Researcher: The target is a bacterial two-component system response regulator, possibly just one domain of it, and the binder is a nanobody of 115 residues.

Target sequence: MEDELTMPSEPRVRPLILLADDDVDIRTLVRLAIEGIDCDIIEASDGEIALEQILVEAPNLVVLDVMMPGLTGWEVCKYVKSKEGYKEIQILMLTAVGETVNQMTAPLYGADAYLDKPFDMDEIVQVIQGLLSKLKS

Starting nanobody: EVQLVESGGGLVQAGESLRLSCAASGSLPGTIIMGWYRQPPGKQREGVAAILLSTKLVYAESVKGRFAISKANAKNTVYLQMNSLRPEDTAVYYCKVDTIFGDYWGQGTQVTVSS

Backbone model:
């Protein structure tokens, strides 16, 4: 039995992307990078707001910072991927330089991709487009 | 082990009110969702109302405006105020708490609404 109270009842026409990072400059940079992609964007500035948005809006893709106030990005990712109705949401983790994770820990939390900060604009676009292409099945 | 205990169910007439309570026997760290579910006779269990991250309230469309979920922080207790009850609200009502470590269910309490 899934938690139906929060799940949207209809499939989306356009992908919805959540940008979850407490750094407004990072959110602005990612918005600019993906402005050529046909999608809708919502934002969150901390982990609790991010998780609330995920549960209510069920975005197709989350760009998720690791270090945020409230819940960390890893905690958000772990919870989301543990829930049957939400586990198909694509999660791109943004990690700080020197937090080279955790290539061992990203699979344990179920993240679909990760990218170190700082990142090139073209690099994040390519990763995001790759993750969005998985949604057409 | 933490237990969730529901109370407040019973038999009432259509149009009347009931208040359900769900008390946790101990601390539930990492709580994400506290909510109420119900299973009508012969139907699958369905969501009724929930509190997300202690701040946002959500309701099933069929109960909006009639039911209200709330919590008492000092008592570790969640309530469901059910007003303007209808026969179709008849069900076993369950309390559920989702945490980052796992989910907890109560035993259920019967609510019967006669016309």

What does the site look like?

Modeller: It combines two helical stretches of the target, one carrying E48, L51, E52, L55 and V56 and the other E75, K78 and Y79, with nearby loop residues including D3 to T6, G70, L71 and K83. Hydrophobic and charged side chains sit close together. Numbering runs sequentially along each chain, not by an antibody scheme. All structures and outcomes here are computed, and none has been checked by experiment.

Researcher: What does the binder's Y59P do to the starting design?

Modeller: It is predicted to be severely damaging. Y59, in CDR2, only grazes target L5, yet the mutant cannot be placed reliably on the target. So small a contact hardly explains this. Proline restricts the backbone and removes an amide hydrogen, so it may distort the strand that supports the loop.

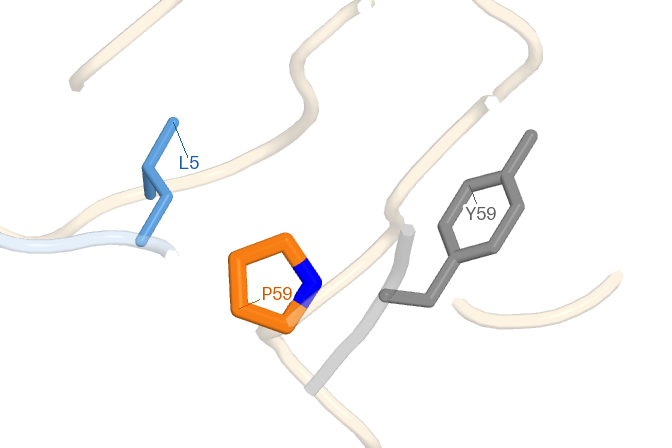
Y59P beside target L5, with the old side chain in gray, the new one in orange and target residues in blue. The close-ups each come from a single predicted structure, whose polar contacts are dashed; the text follows the consensus of the predictions, so the two can differ.

Researcher: And I32L/L53E?

Modeller: That pair is also predicted to be very damaging. Binder I32, in CDR1, rests against target L51 and Y79, while binder L53, in CDR2, lies on target E48, L51 and E52. The mutant has no dependable pose. A glutamate between two acidic residues would plausibly be repelled, but the change of shape at position 32 may contribute too.

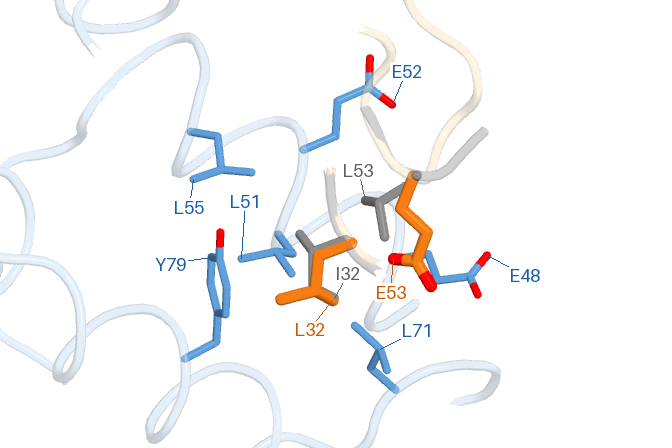
I32L/L53E laid onto the earlier design's pose, with target E48, L51, E52, L55, L71 and Y79.

Researcher: How does I32M/K56L/T99Y fare?

Modeller: The prediction is that it is heavily damaging. Besides altering I32, it replaces CDR2's K56, which lies against target E52 and V56, and enlarges CDR3's T99, which just brushes target Y79. No trustworthy arrangement emerges. Losing a positive charge near an acidic surface could matter, though the three effects cannot be separated.

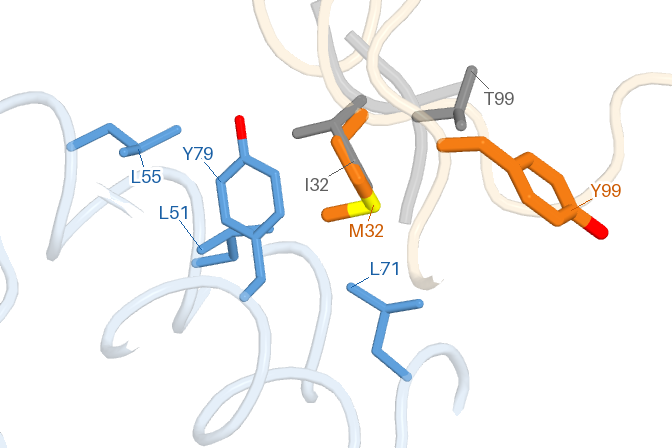
I32M and T99Y, with target L51, L55, L71 and Y79.

Researcher: What about L53I/T55G, both in CDR2?

Modeller: This mutant is predicted to be advantageous and becomes the best design so far. I53 keeps contact with target E48 and L51 but leaves E52, and binder position 55 makes no lasting contact before or after. The gains are next door: binder L52 now meets target E52, and binder S54 hydrogen bonds to it through both backbone and side chain. Binder K56 loses target V56, and binder V58 loosens from target L5. The loop seems to resettle around E52, perhaps helped by glycine's flexibility, but neither replacement is isolated.

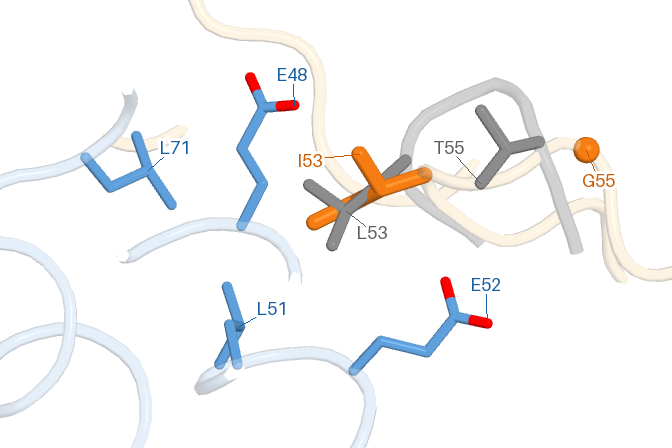
L53I/T55G, with target E48, L51, E52 and L71.

Researcher: Building on that, what does I33L/D103L do?

Modeller: It is predicted to be damaging. In CDR1, I33 sits against target L55, whereas leucine only skims target T6. In CDR3, D103 forms a salt bridge with target K83, which leucine cannot replace. Binder I53 also leaves target L51, while V58 regains target L5. Removing D103's acid from beside target E2 might relieve some repulsion, but apparently not enough to offset the losses.

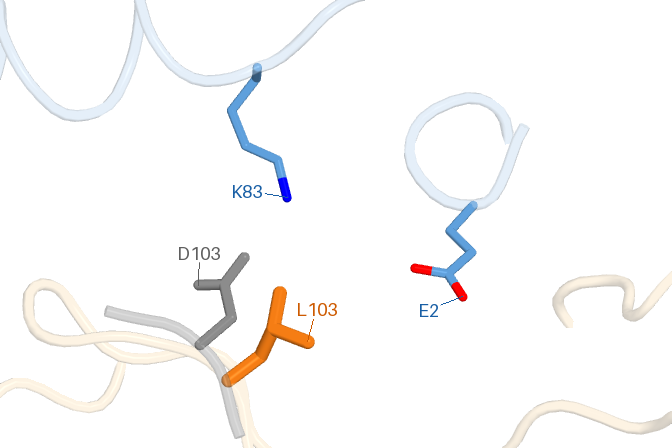
D103L, with target E2 and K83.

Researcher: And I100L alone, in CDR3?

Modeller: It is predicted to be tolerated, with essentially no change. The side chain trades contact with target L71 for contact with target E75, seemingly an even exchange. The best design so far keeps I100.

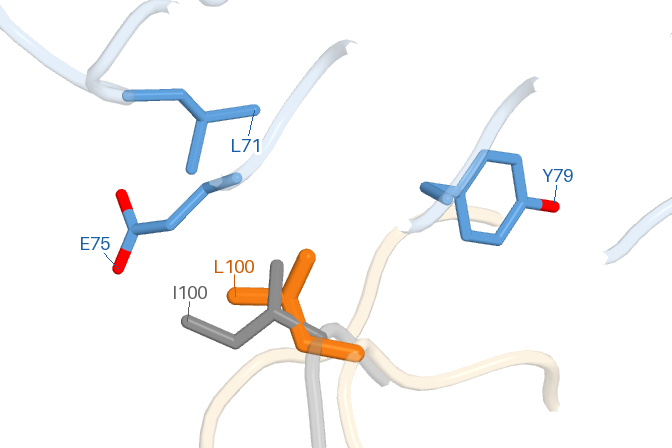
I100L, with target L71, E75 and Y79.

Researcher: What happens with V58Y/D98W?

Modeller: The pair is predicted to be severely damaging. V58, in CDR2, only lightly meets target L5 and T6. D98, in CDR3, does much more: although near the acidic target E2, it lies against target Y79, hydrogen bonds to it and forms a salt bridge with target K83. The mutant's placement is uncertain. Tryptophan cannot supply that charge pairing, a likely cause, though the larger residue at 58 may also interfere.

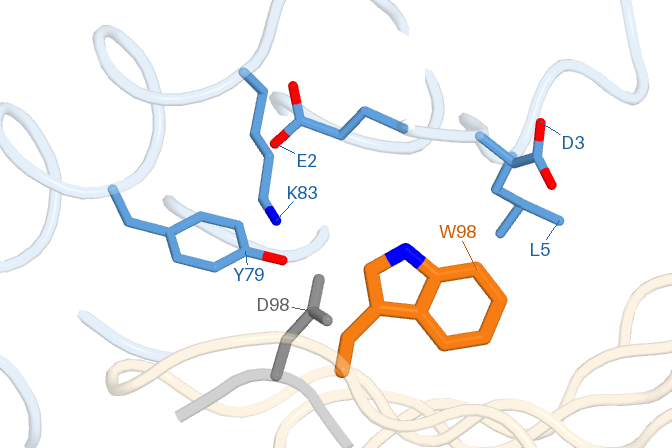
D98W, with target E2, D3, L5, Y79 and K83.

Researcher: How about G30R/I100L/F101Y?

Modeller: Together they are predicted to be advantageous, and all three enter the best design so far. G30, in CDR1, had no stable contact. Arginine there forms a salt bridge with target E48, hydrogen bonds to the backbone of target G70 and lies along target L71, using both its charged tip and its long stem. L100 again shifts to target E75, and binder position 101 stays clear of the target. Binder I53 loses target L51, and D103 is no longer close to target E2. Since I100L alone is neutral, R30 is the likeliest contributor, although an indirect effect of Y101 remains possible.

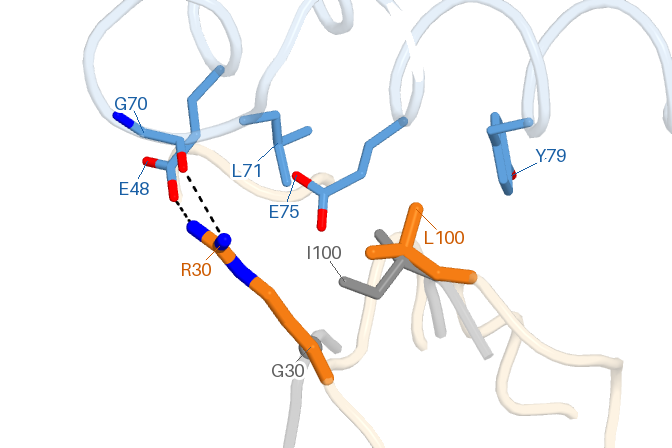
G30R and I100L, with target E48, G70, L71, E75 and Y79.

Researcher: What does I33W/L100V do from there?

Modeller: The predicted effect is damaging. Tryptophan gains a hydrogen bond to target Y79 but gives up I33's contact with target L55. The shorter V100 scarcely reaches target L71 and E75, and binder L52 loses target T6. One new hydrogen bond apparently does not pay for the lost packing.

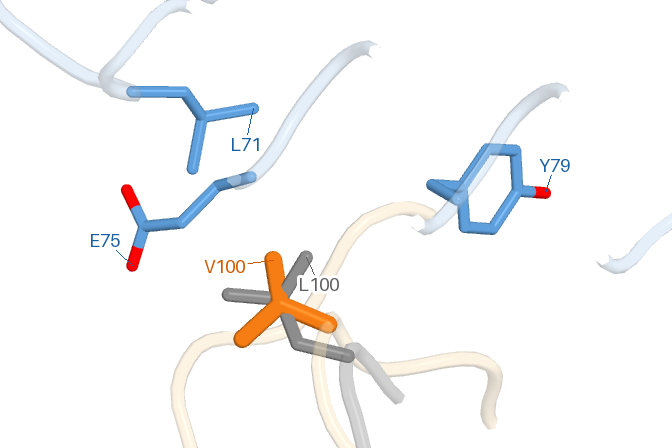
L100V, with target L71, E75 and Y79.

Researcher: And I32F by itself?

Modeller: It is predicted to be damaging. Phenylalanine keeps target L51 and Y79 and adds L71, while binder I53 regains target L51. These contacts do not explain the decline. The ring may fit less comfortably than isoleucine, and touching more residues need not make a better interface.

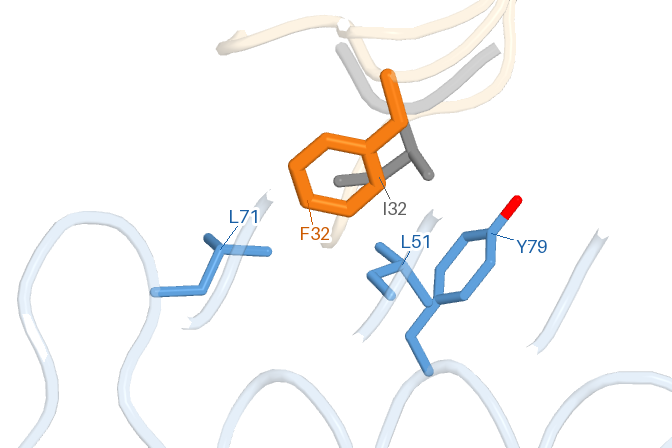
I32F, with target L51, L71 and Y79.

Researcher: What about R30V/K96S/L100I?

Modeller: This combination is predicted to be damaging too. V30 loses the bonds to target E48 and G70 and only grazes L71. In CDR3, K96 had a salt bridge with target E2, though it also sat near the like-charged target K83; serine engages neither. I100 keeps target E75, and binder I53 regains target L51. Isoleucine and leucine were interchangeable at 100 earlier, so the lost salt bridges are the more probable cause.

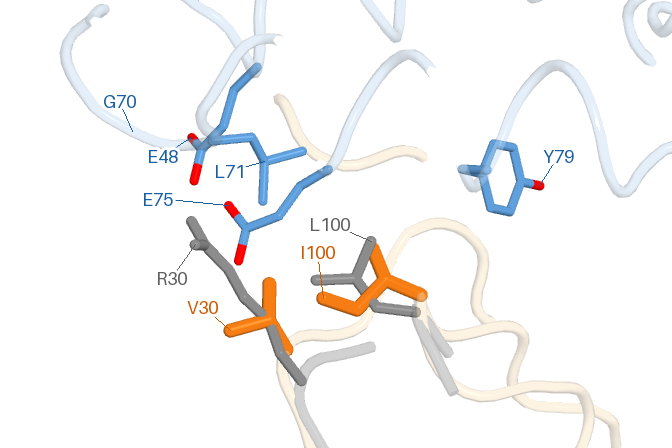
R30V and L100I, with target E48, G70, L71, E75 and Y79.

Researcher: What does S54G do in CDR2?

Modeller: It is predicted to be advantageous and is kept in the best design so far. The serine's side-chain hydrogen bond to target E52 disappears, but the backbone bond stays, and the backbones of binder G55 and K56 now bond to E52 as well. Binder I53 returns to target L51, and K96 is no longer near target K83. This single replacement probably lets the loop curl around the carboxylate, offering it a row of backbone amides.

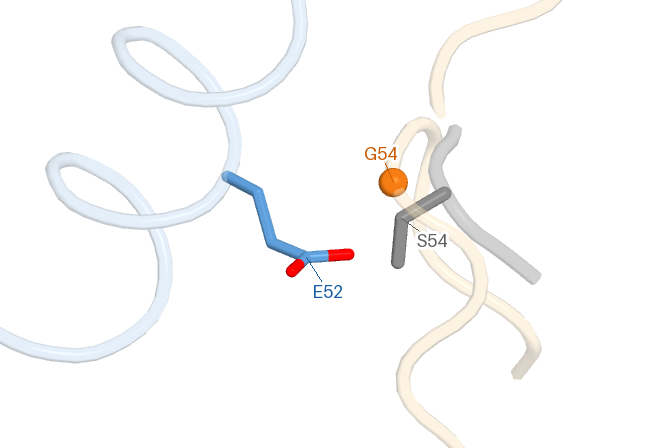
S54G, with target E52.

Researcher: And G55D/V58K/L100Y?

Modeller: That mutant is predicted to be strongly damaging. It alters G55, whose backbone bonds to target E52, V58 at the fringe by target L5 and T6, and L100 against target E75. It finds no reliable pose. Aspartate could both restrict the turn and repel E52, but the other two replacements may share responsibility.

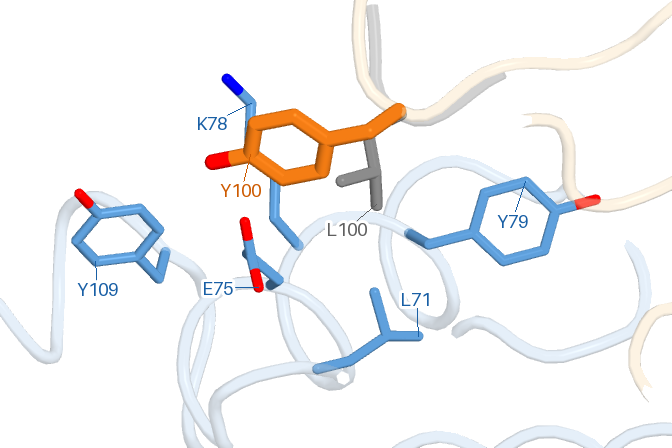
L100Y, with target L71, E75, K78, Y79 and Y109.

Researcher: How does R30H/I53Y/V58L come out?

Modeller: Severely damaging is the prediction. Binder R30 pairs with target E48, I53 nestles among target E48, L51, E52 and L71, and V58 remains peripheral. The mutant's position on the target is unresolved. Histidine is shorter than arginine and mostly uncharged, and tyrosine may be too large for the space at 53, although neither is examined alone.

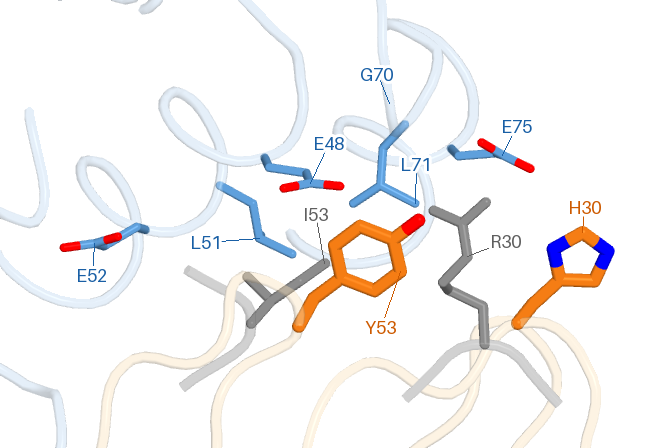
R30H and I53Y, with target E48, L51, E52, G70, L71 and E75.

Researcher: What about I33R/L100F/D103W?

Modeller: It is predicted to be highly damaging. R33 abandons target L55 and only brushes T6 and Y79, and W103 gives up the salt bridge with target K83. F100 spreads across target L51, L71, E75 and Y79, and binder V58 settles onto target T6. That wider contact does not rescue the design, presumably because a hydrophobic contact and a charge pair go together.

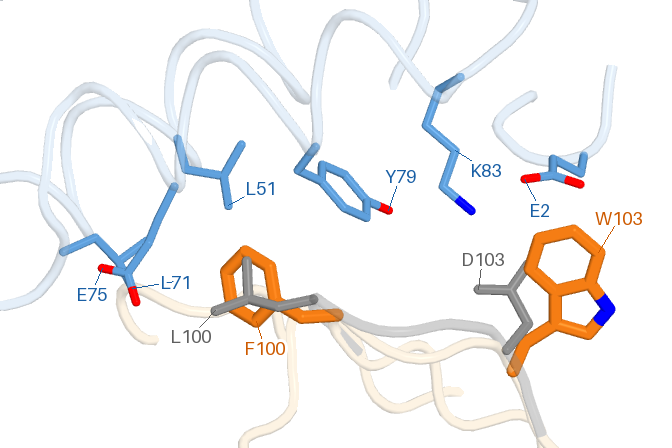
L100F and D103W, with target E2, L51, L71, E75, Y79 and K83.

Researcher: And R30F/L52N/D98F?

Modeller: These replacements are predicted to be very damaging, with no credible pose. They remove the charges that binder R30 and D98 offer to target E48 and K83, and put a polar group where CDR2's L52 lies against target T6 and E52. Any of those losses could be responsible.

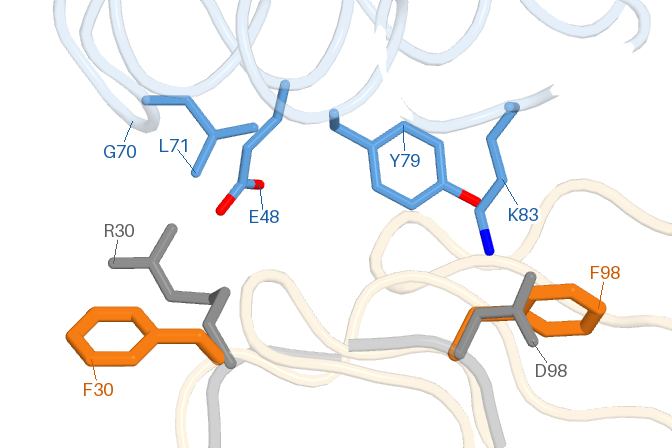
R30F and D98F laid onto the earlier design's pose, with target E48, G70, L71, Y79 and K83.

Researcher: What does I33F do alone?

Modeller: It is predicted to be damaging. The ring leaves target L55 and makes only glancing contact with Y79. Binder I53 also loses target L51, and D103 loses its salt bridge with target K83. Leucine, tryptophan, arginine and phenylalanine at 33 all miss L55, suggesting that isoleucine's particular shape matters more than hydrophobicity alone.

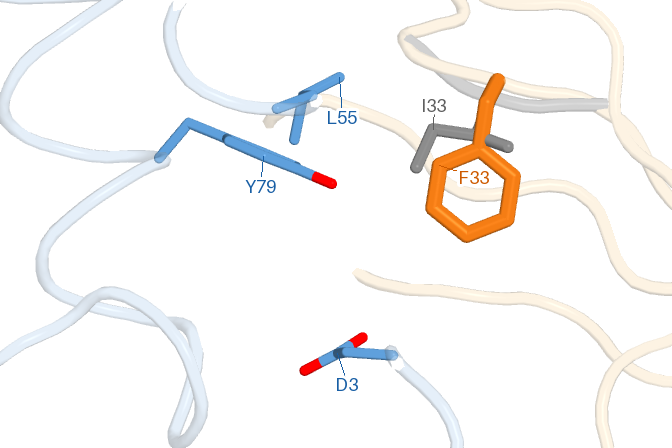
I33F, with target D3, L55 and Y79.

Researcher: Which design is best overall?

Modeller: The one carrying G30R/L53I/S54G/T55G/I100L/F101Y. It is predicted to be far better than the start, and its interface is modelled with confidence.

Final nanobody: EVQLVESGGGLVQAGESLRLSCAASGSLPRTIIMGWYRQPPGKQREGVAAILIGGKLVYAESVKGRFAISKANAKNTVYLQMNSLRPEDTAVYYCKVDTLYGDYWGQGTQVTVSS

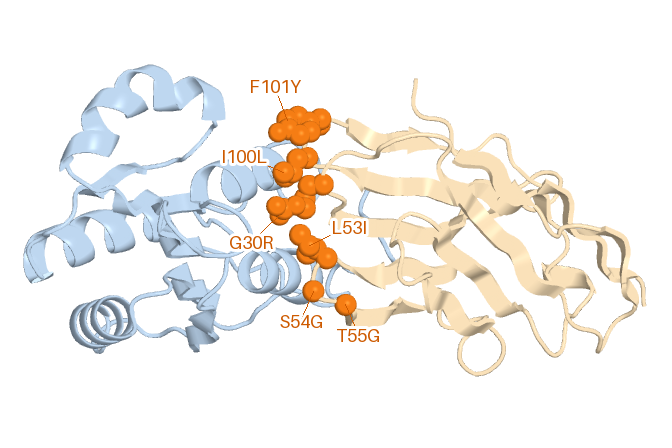
The whole final complex, with the target in pale blue, the binder in pale orange and side chains that differ from the start as orange spheres.

Researcher: So what does this target want from a binder?

Modeller: The predictions favor branched aliphatic side chains on its hydrophobic patch: binder I32 against target L51 and Y79, I33 against L55, and I53 against L51 and L71. Binder L52 covers target T6 and E52, and either leucine or isoleucine serves at 100.

Around that patch they favor complementary polar groups. Binder R30 reaches target E48, D98 engages target Y79 and K83, and D103 also pairs with K83. Glycines at binder positions 54 and 55 appear to let the CDR2 backbone, together with that of K56, hydrogen bond to target E52.

They disfavor phenylalanine at binder position 32 or 33 and proline at 59. On less direct evidence, from combined replacements, they also disfavor acidic residues facing target E48 and E52, and trading salt bridges for hydrophobic bulk.